# A nanobody against a bacterial response regulator, change by change

The starting design is a 115-residue nanobody that sits across helices and loops of its target, a bacterial response regulator transcription factor.

Target: MKKYKVMIIDDDPVIRELLVINLQAKGYETLAMASGHEALEMFSQTVPDLILLDVMMPDIDGWEVLKIVRDHFEPDEVKILMLTAKNTERDKLIGKSILKADEYVTKPFDLPELFRLIEDLLGEQ

Starting nanobody: QVQLVESGGALVQPGGSLRLSCAASGFTLSRNVVRWYRQAPGKEREWVAGMLIKVGHPSYEDSVKGRFTISRDDARNTVYLQMNSLKPEDTAVYYCNVYPRREYWGQGTQVTVSS

All structures and outcomes here are computed predictions, untested by experiment. Residues are numbered sequentially along each chain, not by an antibody scheme.

The nanobody's V33 rests on target S44 and F73, and its L52 on target F43 and H72. Its R35 and framework W47 hydrogen-bond to the target backbone, while its R31 and R101 form salt bridges with target E74. Each round is compared with the parent sequence, the best design so far.

## Round 1: V33R/L52F

Q: What do larger side chains in CDR1 and CDR2 do?

A: V33R/L52F is predicted to impair binding severely. No reliable pose emerges. Arginine and phenylalanine may crowd the patch around target F43 and F73, though either change could be responsible.

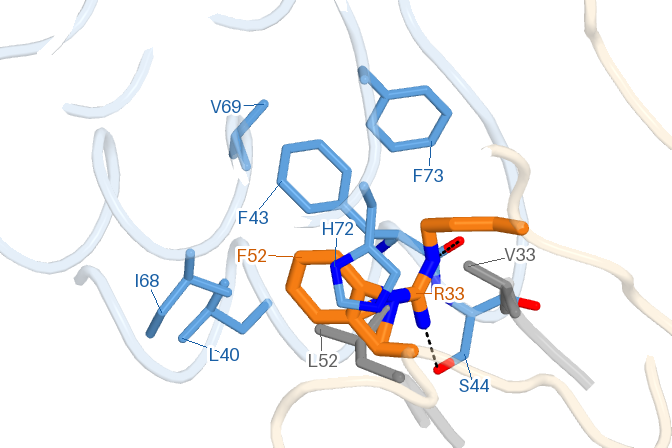
V33R/L52F near target F43, S44, H72 and F73, with old side chains gray, new ones orange and target residues blue. The close-ups each come from a single predicted structure, whose polar contacts are dashed; some don't hold up in repeat predictions, and the text doesn't count them.

## Round 2: L52T/H57V

Q: How do smaller, branched residues fare in CDR2?

A: L52T/H57V scores far below the parent sequence, and its placement is uncertain. The shorter side chains may fail to reach target F43, H72 and L40, which the originals cover.

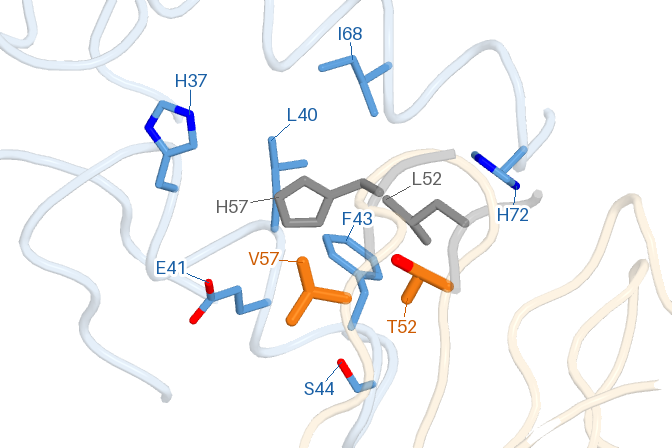
L52T/H57V beside target L40, F43 and H72.

## Round 3: S59Y/P100I

Q: What follows from tyrosine in CDR2 and isoleucine in CDR3?

A: S59Y/P100I is predicted to be neutral. Y59 keeps target E41 and picks up L40, which the nanobody's H57 releases. I100 loses proline's contact with target F73, so gains and losses may cancel.

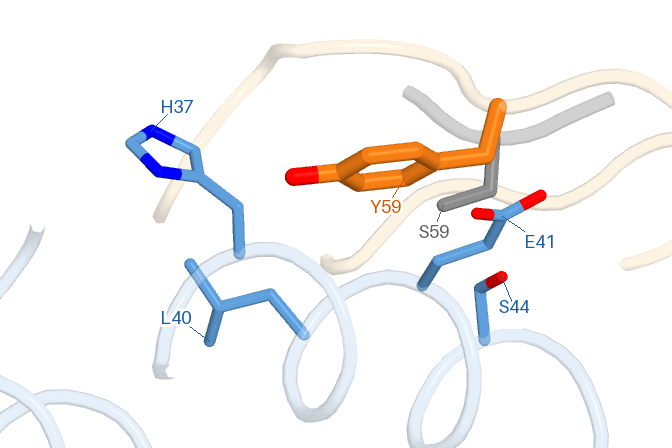
S59Y near target L40 and E41.

## Round 4: V33P/P100R

Q: What if CDR1 gains a proline and CDR3 loses one?

A: V33P/P100R is expected to hurt badly, leaving no dependable pose. Both original residues touch target F73. Proline at 33 might distort the backbone, but its effect is not isolated.

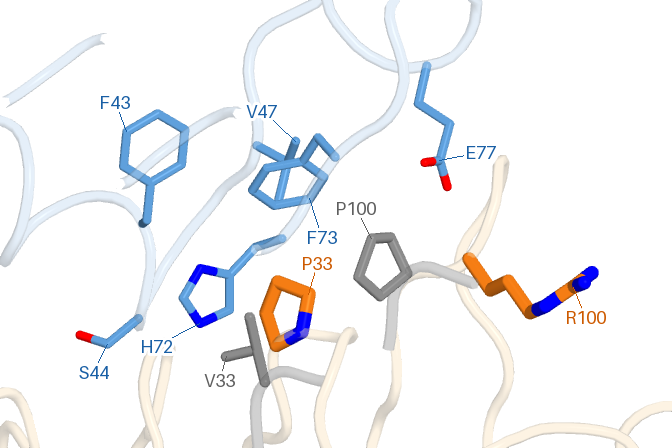
V33P/P100R with target S44, H72 and F73.

## Round 5: R31I/Y99V

Q: How do aliphatic residues fare at nanobody positions 31 and 99?

A: R31I/Y99V is predicted to be strongly deleterious, with no convincing complex. Isoleucine cannot reproduce arginine's bonds to target E74 and the R70 and D71 backbone, and valine may lack tyrosine's reach toward target T46 and V47.

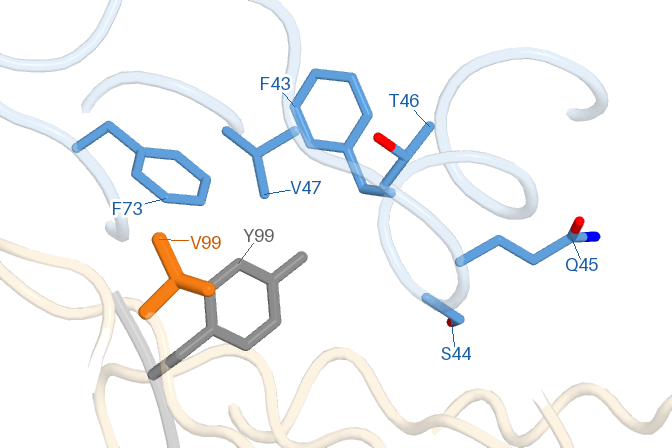
Y99V beside target T46 and V47.

## Round 6: S59N/R101I

Q: What about an amide in CDR2 and less charge in CDR3?

A: S59N/R101I scores far lower and cannot be placed reliably. Losing R101's salt bridge to target E74 may matter, as may disturbing S59 against target E41.

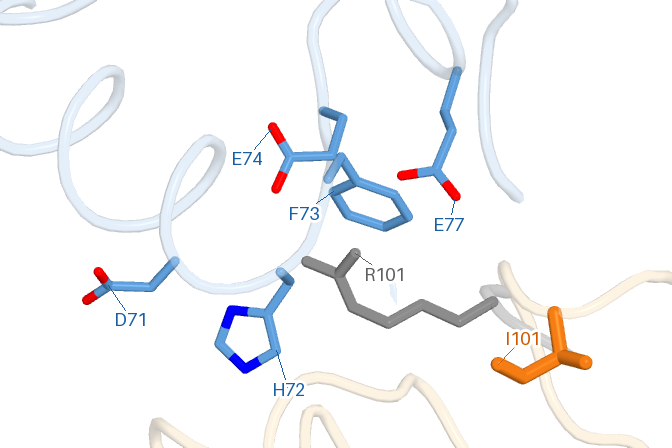
R101I near target E74 and E77.

## Round 7: G50E

Q: What happens when a CDR2 glycine becomes glutamate?

A: G50E is predicted to impair binding greatly. Glycine only grazes target S44, and the variant has no trustworthy pose. Space is probably tight here.

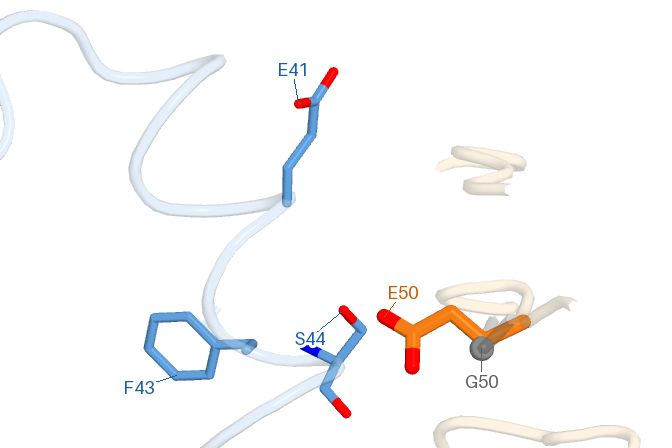
G50E next to target E41, F43 and S44.

## Round 8: Y99K/P100N

Q: How does a more polar CDR3 compare?

A: Y99K/P100N scores level with the parent sequence. These positions give up packing on target T46, V47 and F73. New hydrogen bonds from nanobody R35 to the backbone of target F43 and S44 may compensate.

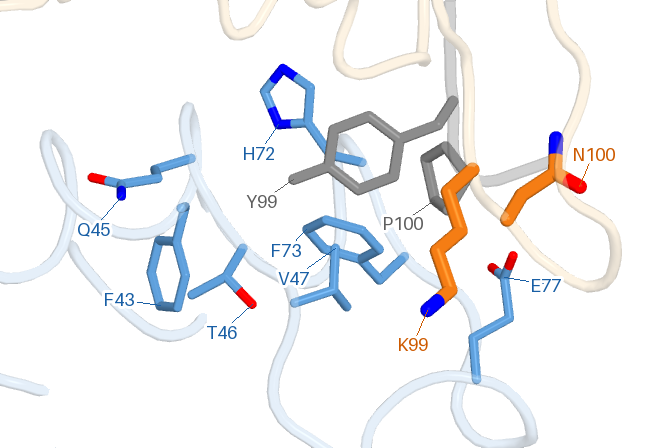
Y99K/P100N near target V47, F73 and E77.

## Round 9: P100K

Q: What does lysine do in place of the CDR3 proline?

A: P100K is predicted to improve binding and is carried forward. Proline's contact with target F73 disappears, and lysine finds no lasting partner. Elsewhere, nanobody Y99 gains target F73 and the nanobody's I53 backbone bonds to target H72, while the salt bridges to target E74 vanish. The benefit seems indirect, perhaps from a loop free to resettle.

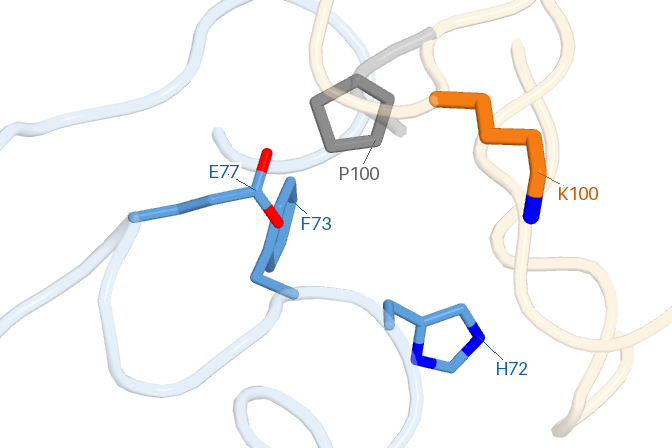
P100K with target H72, F73 and E77.

## Round 10: N32R/Y99F

Q: What comes of adding a CDR1 charge and removing a CDR3 hydroxyl?

A: N32R/Y99F is expected to help, and joins the parent sequence. Where N32 only brushes target H72, R32 forms a salt bridge with target E77. F99 stays on target V47 and F73, and trades a hydrogen bond to E77 for packing. Either change, or both, could supply the gain.

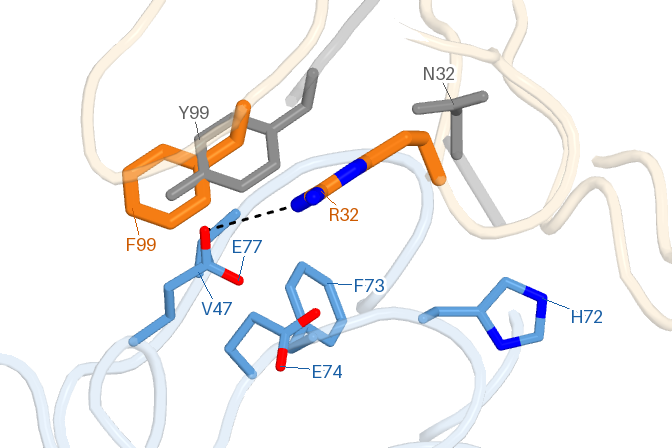
N32R/Y99F around target V47, F73 and E77.

## Round 11: H57F/E103F

Q: How do phenylalanines in CDR2 and CDR3 fare?

A: H57F/E103F is predicted to be beneficial, and both changes are kept. F57 extends histidine's contact with target L40 to H37 and E41. F103 reaches target V47, where glutamate had no steady partner. Broader nonpolar packing plausibly explains the joint gain.

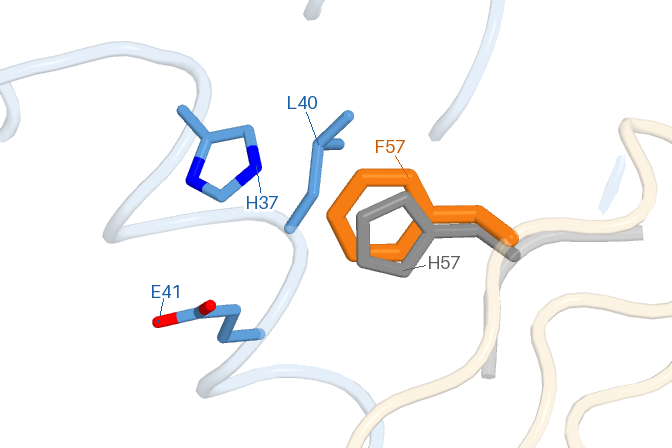
H57F against target H37, L40 and E41.

## Round 12: V33S/F57L

Q: What if nanobody positions 33 and 57 shrink?

A: V33S/F57L scores far below the parent sequence. S33 loses valine's packing on target H72 and F73, and L57 merely skims target L40 and S44. Both sites appear underfilled.

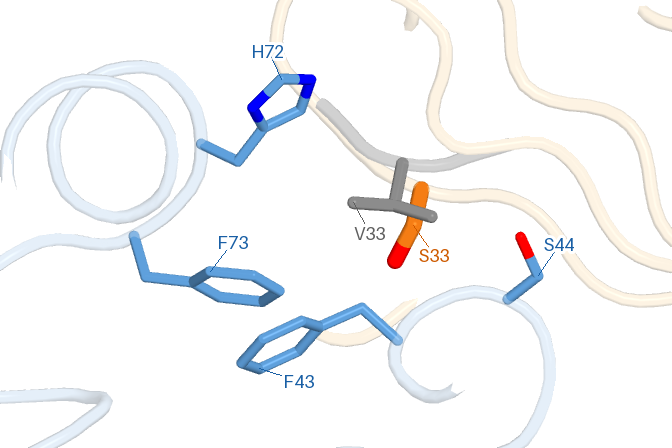
V33S near target F43, H72 and F73.

## Round 13: V33T/L52Q

Q: What do polar residues of similar size do at nanobody positions 33 and 52?

A: V33T/L52Q is expected to hurt severely, and no clear pose results. Burying polar groups against target F43, H72 and F73, where valine and leucine sit, is probably costly.

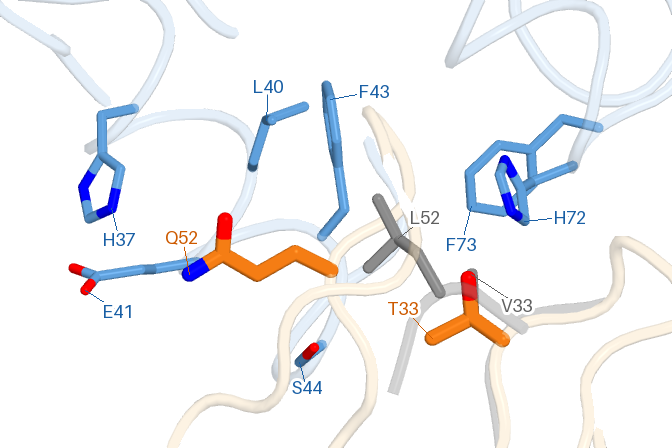
V33T/L52Q laid onto the parent sequence's pose, near target F43, H72 and F73.

## Round 14: R31K

Q: How does lysine compare with arginine in CDR1?

A: R31K is predicted to be neutral and is not adopted. K31 loses the salt bridge to target D71, but nanobody K54 forms one instead, perhaps making up the difference.

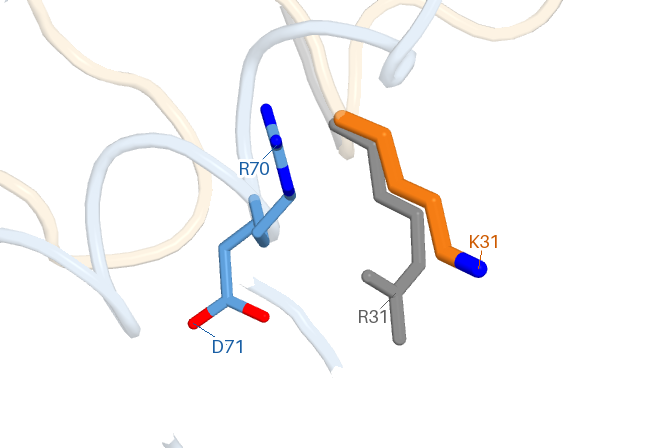
R31K beside target R70 and D71.

## Round 15: I53Y

Q: What does an aromatic ring do at CDR2 position 53?

A: I53Y is predicted to be highly deleterious. Y53 packs against and backbone-bonds to target H72, which isoleucine hardly meets. However, nanobody K54 loses its own bond to H72, and both it and R31 lose contacts with target D71. The ring may displace more valuable interactions.

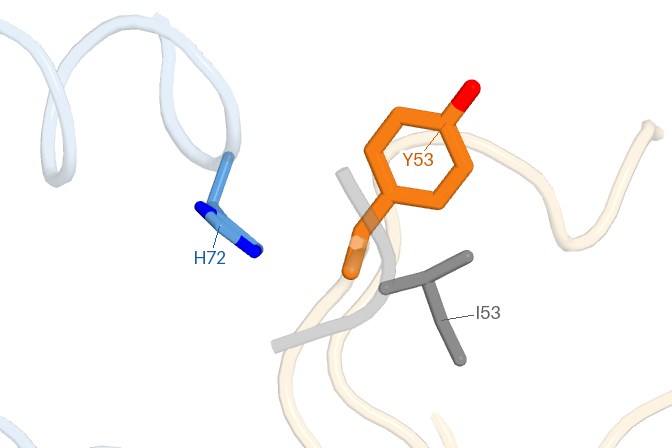
I53Y next to target H72.

## Round 16: L52V/S59N

Q: How does CDR2 respond to valine and asparagine?

A: L52V/S59N scores far lower, with no credible placement. Valine may fall short of leucine's partners, target L40, F43 and H72. Yet S59N, beside target E41, also features in round 6's drop and could contribute.

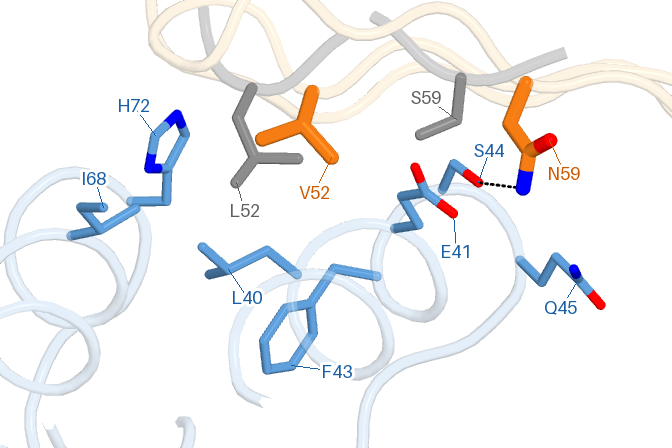
L52V/S59N near target L40, E41, F43 and H72.

## Round 17: K54R/R101G

Q: What if CDR2 gains an arginine and CDR3 loses one?

A: K54R/R101G scores about the same, so the parent sequence stays. R54 preserves lysine's contacts with target D71 and H72. G101 gives up a salt bridge to target D76 and packing on E77 but retains its backbone bond to E77, suggesting that the side chain is dispensable here.

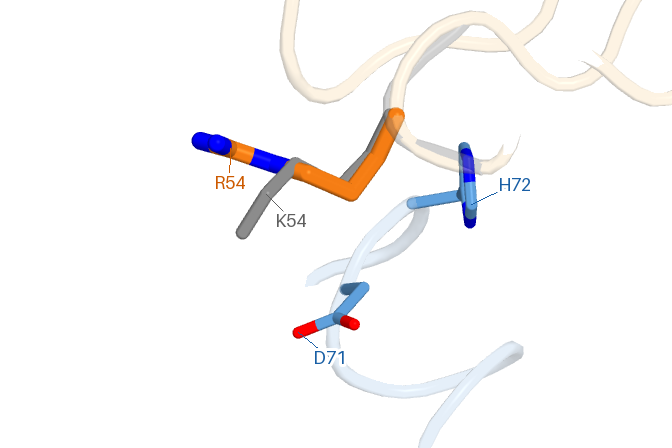
K54R with target D71 and H72.

## Round 18: G50F

Q: What happens when a ring replaces the glycine at CDR2 position 50?

A: G50F is predicted to impair binding sharply. F50 turns a glancing contact with target S44 into packing on E41, F43 and S44. Meanwhile nanobody R31, V33 and W47 lose interactions with target D71, H72 and S44 respectively, as though the ring wedges the interface apart.

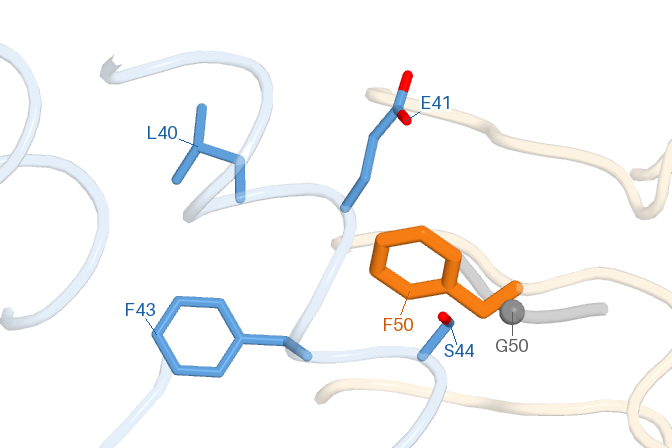
G50F against target E41, F43 and S44.

## Round 19: F57Y

Q: Does a hydroxyl on this CDR2 ring matter?

A: F57Y is expected to make little difference, and phenylalanine stays. Y57 loses target E41 but still covers H37 and L40, so the ring is probably what counts.

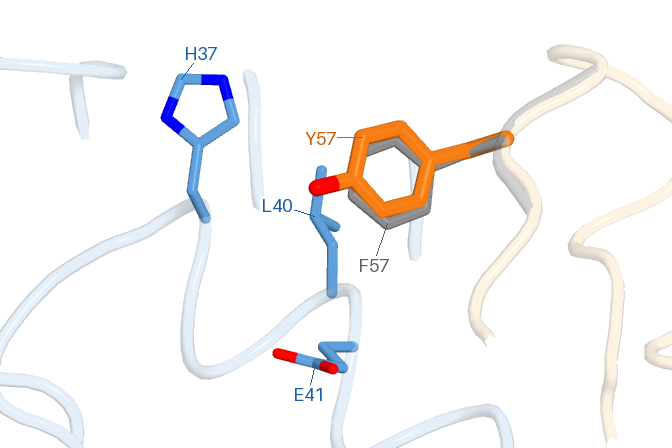
F57Y near target H37, L40 and E41.

## The resulting design: N32R/H57F/Y99F/P100K/E103F

The best design comes from round 11 and scores far above the start, with a confidently predicted interface.

Final nanobody: QVQLVESGGALVQPGGSLRLSCAASGFTLSRRVVRWYRQAPGKEREWVAGMLIKVGFPSYEDSVKGRFTISRDDARNTVYLQMNSLKPEDTAVYYCNVFKRRFYWGQGTQVTVSS

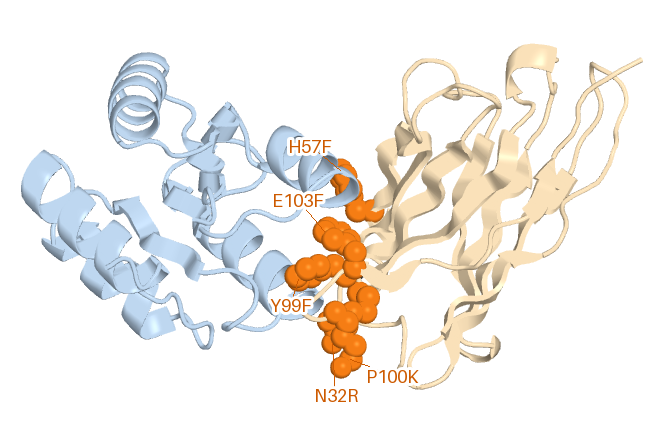
The final complex, with the target pale blue, the nanobody pale orange and side chains that differ from the start as orange spheres.

## What this target wants from a binder

The predictions favor a nonpolar center, with nanobody V33 and L52 against target F43, H72 and F73. Around it, they favor aromatic rings at nanobody position 57, on target H37 and L40, and at 99 and 103, on target V47. Most of this evidence comes from paired changes, so individual contributions remain uncertain.

In the favored design, basic residues at nanobody positions 31, 32 and 54 meet target D71 and E77, while nanobody R35 and W47 hold the target backbone around S44. Lysine is preferred to proline at nanobody position 100, despite making no steady contact.

The changes to avoid in the nanobody are bulk at G50, tyrosine at 53, and combinations that replace V33 or L52 or introduce N59. Extra contact at one residue can come with much weaker predicted binding when its neighbors lose theirs.